The target is glutaredoxin-C4 from octopus: MGNIEELVLSKINSKKVVIFSKSFCPFCSKAKQAFKDHIGSIITPDDYEVMELEDHPDAEKILDYLLDFTGSRTVPRVFINGVCIGGGDETVRLNCAGDLRRQLEM

The starting binder is a nanobody: QVQLQESGGGLVQAGGSLRLSCAGSGRTDDINVMAWFRQAPGKEREFVSSIHIKAGSAVYRDSVKGRFTIARDNAANAVYLQMNSLKPEDTAVYYCAAQLRGNVELYWGQGTQVTVSS

A model of the two together, with the target as the first chain:
């Protein structure tokens, strides 16, 4: 198992919710806000983690692995219970439909 | 594209054990994650466990940690869920699910009934 693969898989398995992100990205901010609405009710802050990539020395390698793993290298890349749910658009759509709450309760 | 078949469900006394199997066929080379979910009568389907097929690393719902173990058999393109110390609240239909690389949608099996009597 490569160093990048191990890093990514370890991260996505470490918390209930993991987001790969760039802090200046508006879609990443929207995804984070969608989960923020559920912190303190369905999930705790300890259930939630963001990995910001813009200053990470291996950012491009991480994104290349996420492309291979999920089919997209765009941020945000969002994982719940180790399963990719998509990016910012998918996260917002799920939240507006009440489906994000349902997935978090799973 | 991918077909999933669960087996191993049944009736068991509280404190007992069962082992569920999920075998995949079709485009199994593209499976990145396999997972178990369960649904009790009148409740929403809930996550139980998942495993990343390539790495073998697993995630568990808190209420089953230490009692359930997910494992893979790469040669058979299958996953197992060993369920120990079963409780009546574990009674549910258990569903196997798979996520393919590049696709956020889950492929689902038809489910297998687990009933734990007190």
């Amino acid at each position: 198992m490569g160093n990048i693969e191990e890093l990514v898989l370890s991260k996505i398995n470490s918390k209930k919710v993991v987001i790969f992100s760039k802090s200046f990205c508006p879609f990443c901010s929207k995804a984070k806000q969608a989960f923020k609405d559920h912190i303190g009710s369905i999930i705790t802050p300890d259930d939630y983690e963001v990995m910001e990539l813009e200053d990470h020395p291996d950012a491009e390698k991480i994104l290349d692995y996420l492309l291979d793993f999920t089919g997209s290298r765009t941020v945000p890349r969002v994982f719940i219970n180790g399963v990719c749910i998509g990016g910012g658009d998918e996260t917002v759509r799920l939240n507006c439909a009440g489906d994000l709450r349902r997935q978090l309760e799973m | 594209q991918v077909q999933l078949q669960e087996s191993g469900g049944g009736l068991v006394q509280a404190g007992g054990s069962l082992r569920l199997s999920c075998a995949g066929s079709g485009r199994t080379d593209d499976i990145n994650v396999m997972a178990w979910f369960r649904q009790a009568p009148g409740k929403e389907r809930e996550f139980v466990s998942s495993i990343h097929i390539k790495a073998g690393s697993a995630v568990y719902r808190d209420s089953v940690k230490g009692r359930f173990t997910i494992a893979r058999d790469n040669a058979a393109n299958a996953v197992y869920l060993q369920m120990n110390s079963l409780k009546p609240e574990d009674t549910a239909v258990y569903y196997c699910a798979a996520q393919l690389r590049g696709n956020v949608e889950l492929y689902w099996g038809q489910g297998t009934q687990v009933t734990v009597s007190s």

Residues are numbered sequentially along each chain, not by an antibody scheme. The site combines helical target residues (Glu5, Leu9, Asn13, Asp68, Phe69, Thr70) with a loop and strand running from Asn81 to Gly86, and with Met1 and Met106 at the chain ends. The binder's CDR2 lies along the first helix, CDR1 and CDR3 meet target Phe69, and the framework rests on target Asn81 and Met106.

Every complex here is a computed model, and every binding outcome is a prediction drawn from it, not a measurement. Each variant mutates the running best, initially the starting binder, and is compared with it.

What happens with A55L in CDR2 and V104I in CDR3? The variant ranks worse. Leu55 covers target Met1 and Leu9, as alanine does, while Ile104 trades target Ile85 for Cys84 and Gly86. Binder Glu44 gains a salt bridge to target Arg102, and binder Gly102 a backbone hydrogen bond to target Phe69, so the contacts do not explain the decline.

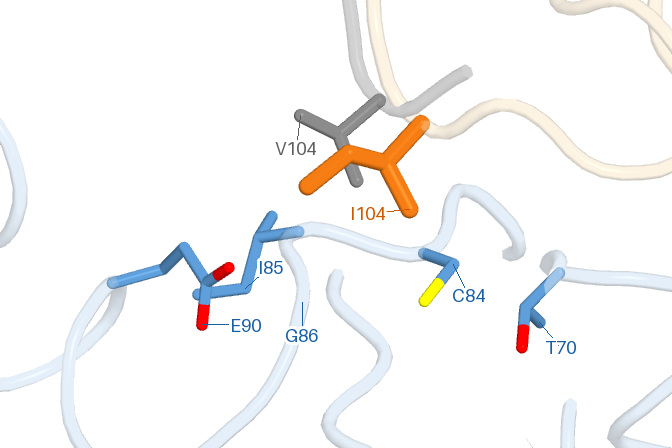
V104I near target Cys84, Ile85 and Gly86, with the old side chain gray, the new one orange and target residues blue. In every panel, a dashed line is a polar contact in that particular model; some don't hold up in repeat predictions, and the text doesn't count them.

How does D30S in CDR1 fare with A55V? Binding is predicted to be worse. Neither aspartate nor serine at binder position 30 holds a lasting contact, and Val55 meets the same target Met1 and Leu9. As with leucine, extra bulk at 55 finds no new partner.

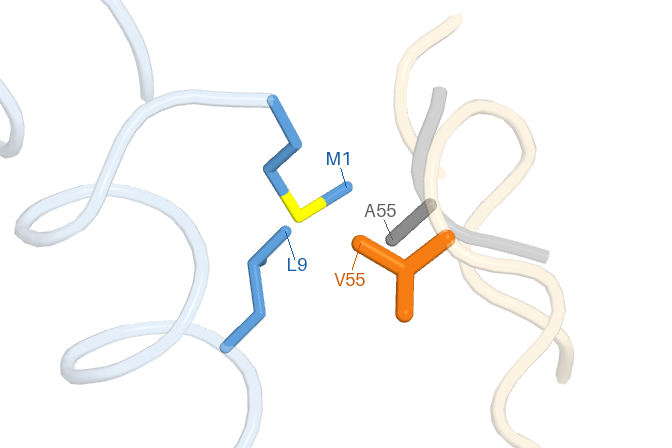
A55V beside target Met1 and Leu9.

What comes of H52Y and K54N, both in CDR2? The pair ranks worse. Tyr52 keeps histidine's contacts with target Leu9, Phe69 and Gly82, but short, neutral Asn54 only grazes target Glu5, where lysine forms a salt bridge. Binder Ser50 also loses its hydrogen bond to target Asn81. Either loss could contribute.

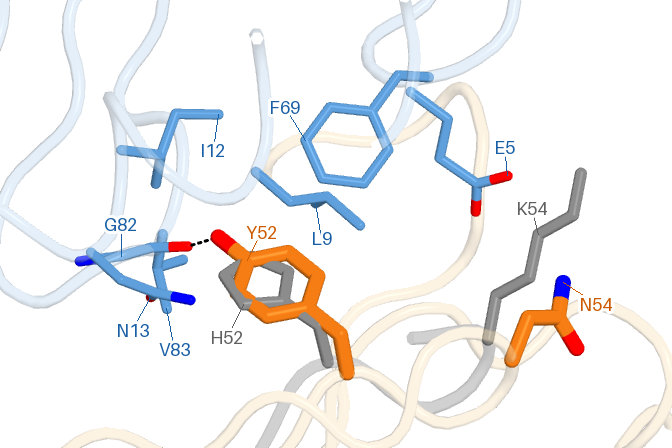
H52Y and K54N among target Glu5, Leu9, Phe69 and Gly82.

How do Q99F and R101L in CDR3 compare? They rank far worse, and the model cannot place the binder reliably. In the running best, Gln99 hydrogen-bonds to the backbone of target Cys84, and Arg101 lies against target Asp68 and Phe69. Hydrophobic replacements supply neither a side-chain hydrogen bond nor a positive charge, which may matter here.

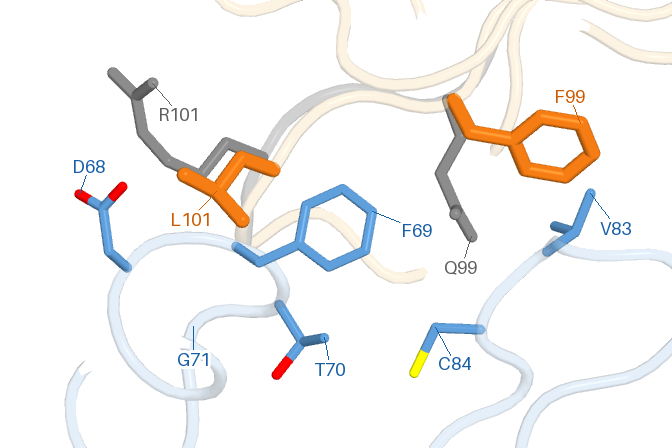
Q99F and R101L laid onto the earlier pose, near target Asp68, Phe69 and Cys84.

What about R101W with L106N, also in CDR3? Predicted binding is far worse, with no dependable arrangement of the chains. Tryptophan removes the charge beside target Asp68. Binder Leu106 only brushes target Val83, so any cost of polar asparagine might arise within the nanobody itself.

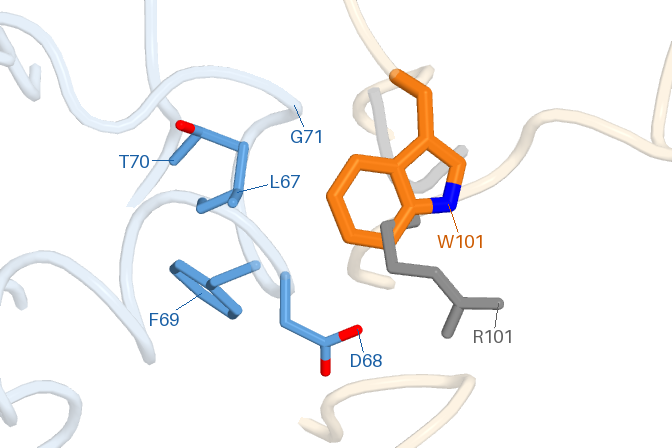
R101W beside target Asp68 and Phe69.

What do G102R and N103R do in CDR3? This variant ranks better and becomes the running best. Where glycine has only glancing contact, binder Arg102 packs against target Asp68 and Gly71, and its backbone hydrogen-bonds to those of Asp68 and Phe69. Arg103 merely skims target Phe69 and Thr70. Binder Asn32 loses its hydrogen bond to Phe69, and Val104 leaves target Ile85. Closer backbone pairing or added positive charge near the acidic Asp68 may outweigh those losses, but neither mutation can be credited alone.

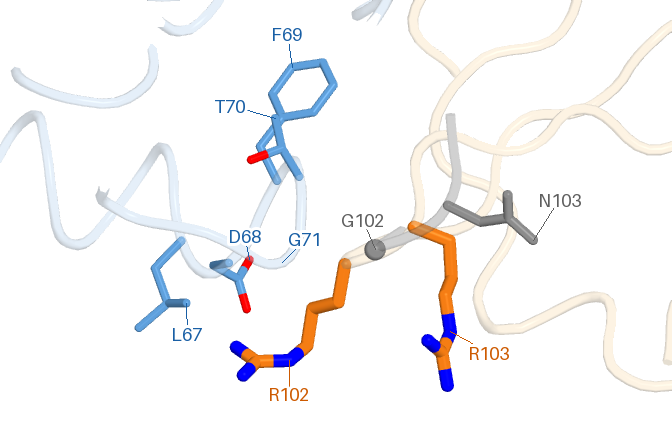
G102R and N103R along target Asp68, Phe69, Thr70 and Gly71.

Where do N32K in CDR1 and R102T lead? To a far worse ranking and an uncertain binding position. Binder Asn32 rests on target Phe69, where a long, charged lysine may fit poorly. Threonine branches close to the main chain and could disturb the backbone pairing at binder position 102.

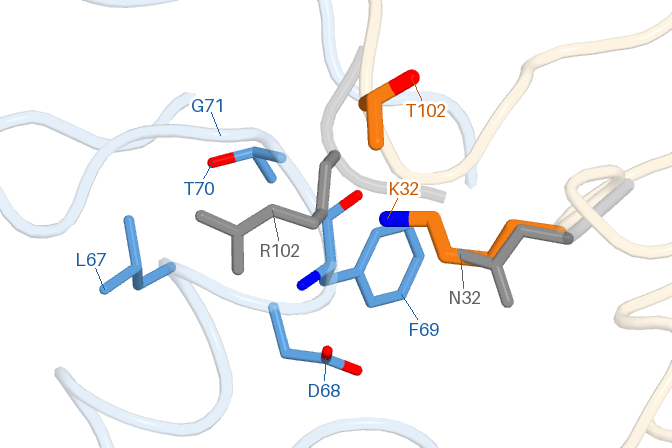
R102T and N32K laid onto the earlier pose, near target Asp68, Phe69 and Gly71.

What is the effect of V33A in CDR1 with R101Y? The variant is predicted to bind far worse, and its placement is unresolved. In the running best, Val33 packs against target Phe69, and Arg101 forms a salt bridge with target Asp68. Alanine offers less hydrophobic surface, and tyrosine cannot replace the charge.

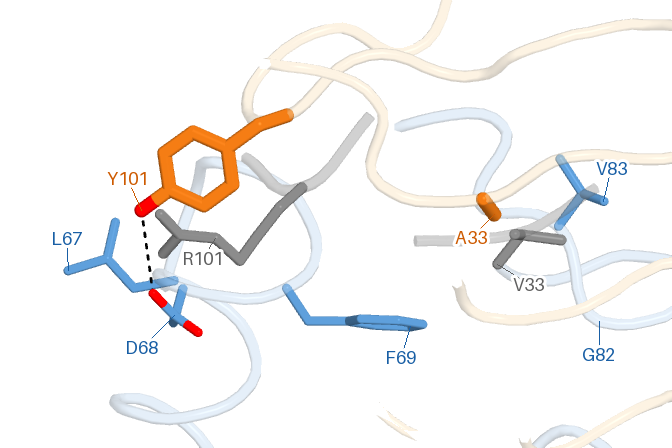
R101Y and V33A near target Asp68, Phe69 and Val83.

How does CDR3 respond to R103Y and L106I? The result ranks worse. Like arginine, Tyr103 scarcely meets target Phe69 and Thr70, while Ile106 makes fuller contact with target Val83 than leucine does. The contacts offer no explanation, though the lost positive charge is one possibility.

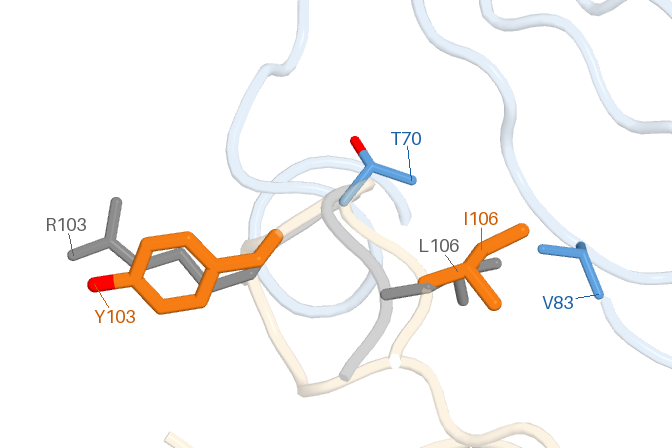
R103Y and L106I near target Thr70 and Val83.

What follows from V33I with L100N in CDR3? The ranking is far worse, and no trustworthy complex emerges. Isoleucine adds bulk where binder Val33 already meets target Phe69. Leu100 has little contact with that residue, but a polar replacement might unsettle the loop's own packing.

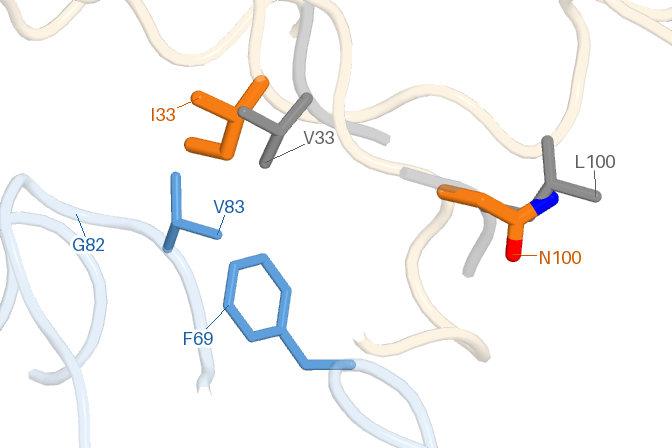
V33I and L100N near target Phe69, Gly82 and Val83.

How do L100G and L106N fare together? They too rank far worse, leaving the binder without a settled position. The two leucines make only light contact, with target Phe69 and Val83 respectively. Such a large decline suggests that one or both help hold CDR3 in shape.

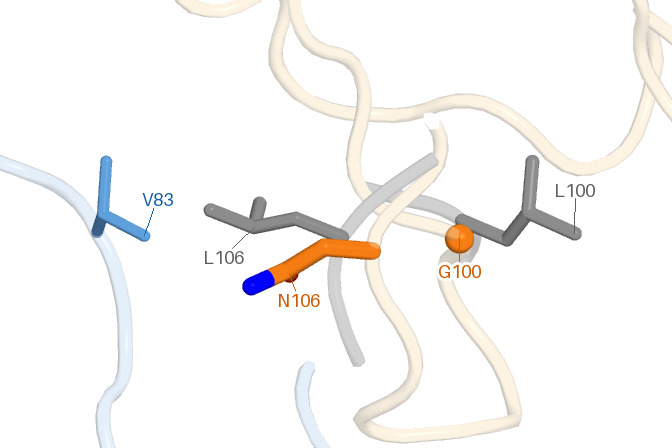
L106N and L100G laid onto the earlier pose, near target Val83.

What happens with R101G and R102E? Binding is predicted to be far worse, and the modeled placement is unreliable. Both binder arginines contact target Asp68. Glycine removes the side chain that forms the salt bridge, and glutamate brings a negative charge that Asp68 would probably repel.

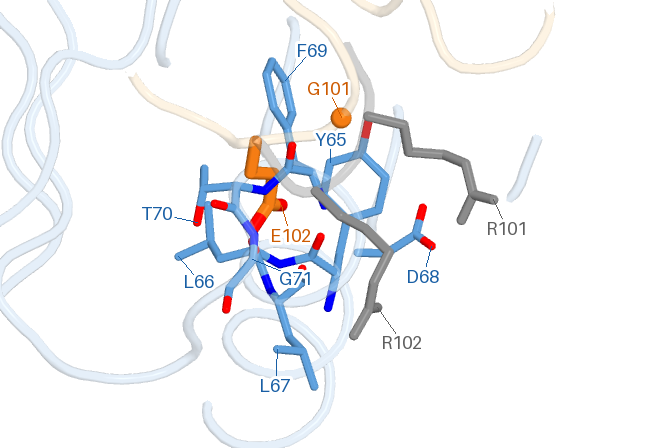
R102E and R101G laid onto the earlier pose, around target Asp68, Phe69 and Gly71.

What do S57G in CDR2 and R102G yield? A variant that ranks worse. Gly57 gives up serine's hydrogen bond to target Asn13 and hardly reaches it. Binder Gly102 loses arginine's packing on target Asp68 and Gly71 but keeps the backbone bonds to Asp68 and Phe69, so these do not require the arginine side chain.

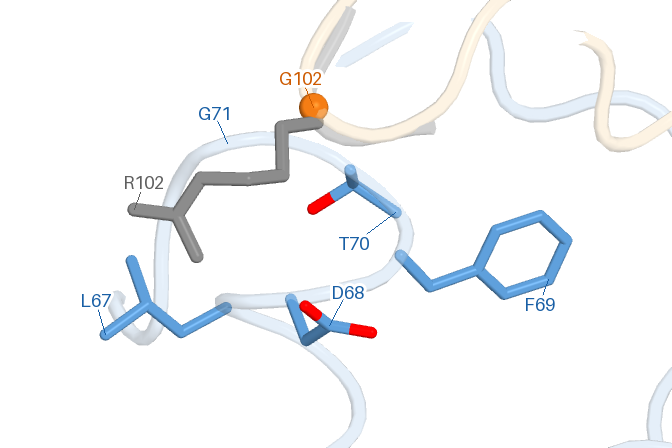
R102G beside target Asp68, Phe69 and Gly71.

How does S57D do alongside L106A? It ranks far worse, with no convincing fit to the target. Aspartate replaces the serine that bonds to target Asn13, placing a charge close to hydrophobic Leu9. Alanine removes most of binder Leu106, possibly weakening support for CDR3.

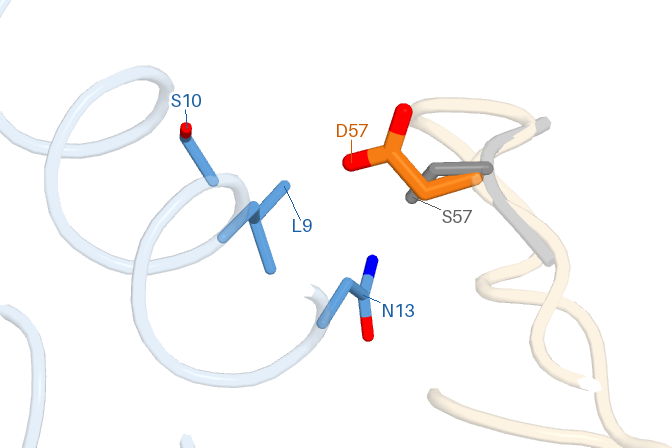
S57D laid onto the earlier pose, near target Leu9, Ser10 and Asn13.

What results from L100V and R101Y? The pair is predicted to bind worse. Val100, like leucine, only brushes target Phe69. Tyr101 sits loosely by target Asp68 and Phe69 without arginine's salt bridge, a plausible cost. This complex can still be placed, so Tyr101 alone seems insufficient to explain the larger decline with V33A.

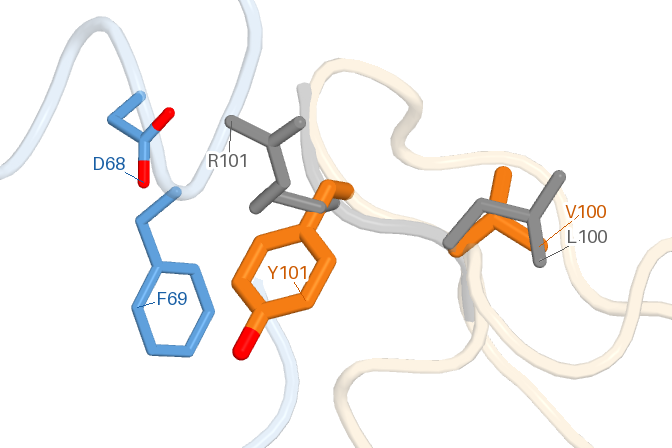
R101Y and L100V near target Asp68 and Phe69.

What about N32S with L106F? This combination ranks far worse, and its orientation on the target is unclear. Serine shortens a binder side chain that packs on target Phe69, while phenylalanine puts a bulky ring near target Val83. Either could disturb the fit.

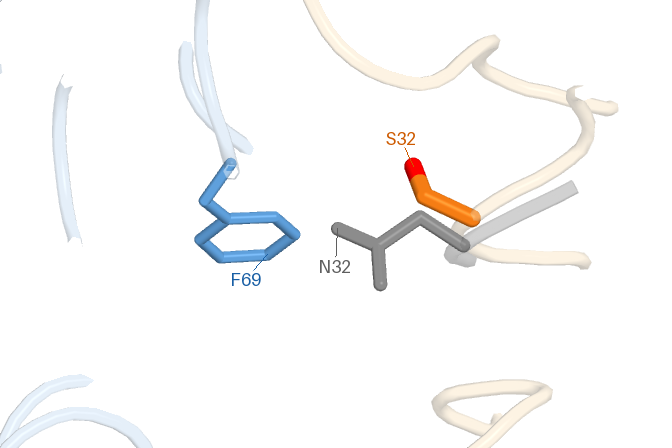
N32S beside target Phe69.

How do S50R in CDR2 and L100Y compare? Predicted binding is far worse, and no reliable geometry is found. Binder Ser50 hydrogen-bonds to the backbone of target Asn81, a close approach that probably leaves little room for arginine. Tyrosine also enlarges position 100 near target Phe69.

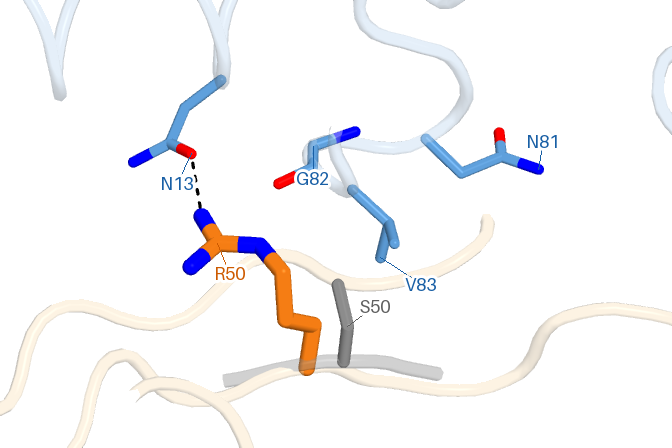
S50R near target Asn13, Asn81 and Gly82.

What comes of S57M with R102G? The variant ranks better and is the new running best. Met57 exchanges serine's hydrogen bond to target Asn13 for packing across Met1, Leu9 and Asn13. Binder Gly102 retains its backbone bonds, and binder Arg61 gains contact with target Met106. Since R102G ranks worse when paired with S57G, methionine makes the difference between these two variants, probably because its long, flexible side chain covers the hydrophobic patch at target Met1 and Leu9.

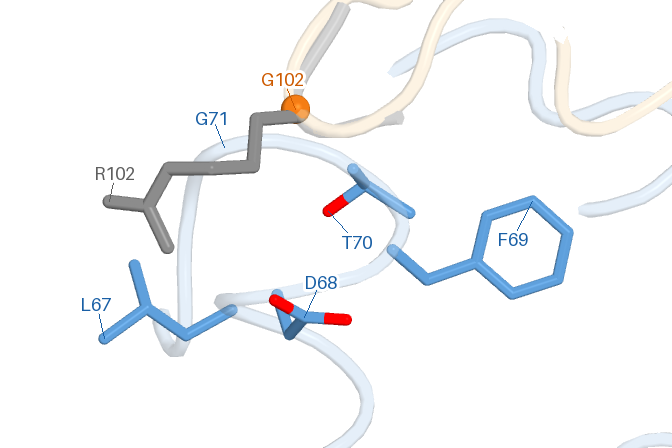
R102G alongside target Asp68, Phe69, Thr70 and Gly71.

What do V33T and G102D do? They rank far worse, and the model finds no secure placement. Threonine puts a hydroxyl where binder Val33 packs on target Phe69. Aspartate adds negative charge where the binder's backbone pairs with target Asp68, so repulsion is plausible, as with glutamate.

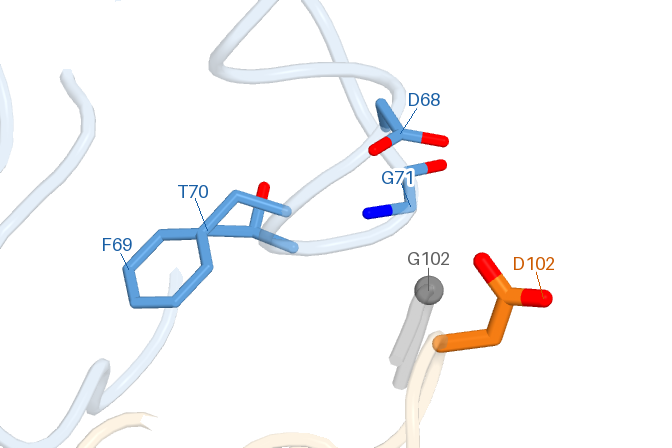
G102D near target Asp68, Phe69 and Gly71.

The best design overall carries S57M and N103R, with position 102 back at glycine. It ranks far better than the starting binder, and its modeled interface is moderately confident.

Its sequence is: QVQLQESGGGLVQAGGSLRLSCAGSGRTDDINVMAWFRQAPGKEREFVSSIHIKAGMAVYRDSVKGRFTIARDNAANAVYLQMNSLKPEDTAVYYCAAQLRGRVELYWGQGTQVTVSS

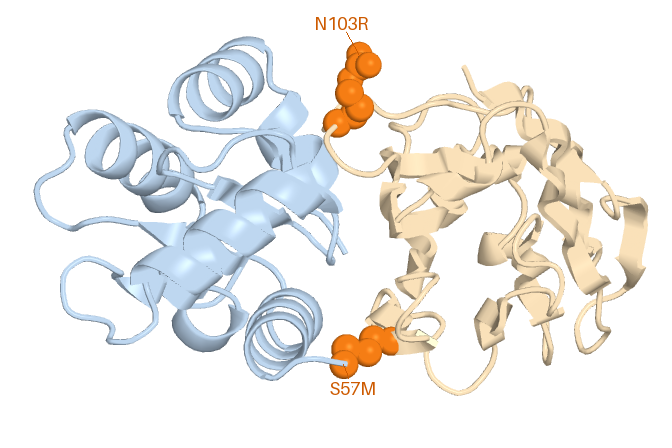
The final complex, with the target pale blue, the binder pale orange and the side chains that differ from the start as orange spheres.

The predictions favor a binder that covers the target's first helix while holding on to Asp68 and Phe69. In CDR2, that means a long hydrophobic side chain, Met57, over target Met1 and Leu9, and a positive Lys54 opposite Glu5. Small Ser50 bonds to the backbone of target Asn81, and His52 lies between Leu9 and Phe69. Binder Asn32 and Val33 also pack on Phe69.

In CDR3, the predictions favor Gln99 for the backbone of target Cys84, Arg101 for a salt bridge to Asp68, and glycine or arginine at 102 for backbone pairing with Asp68 and Phe69. Arg103 accompanies both improvements, though its own contribution is never isolated. The framework adds a salt bridge from binder Glu44 to target Arg102 and packing on target Asn81 and Met106.

Mutations come in pairs, so individual blame is uncertain, but the predictions argue against acidic residues at binder positions 57 and 102, extra bulk at 50 or 55, and replacing Val33 or Arg101. They also favor keeping Leu100 and Leu106: both make little contact with the target, yet every variant that changes either ranks worse.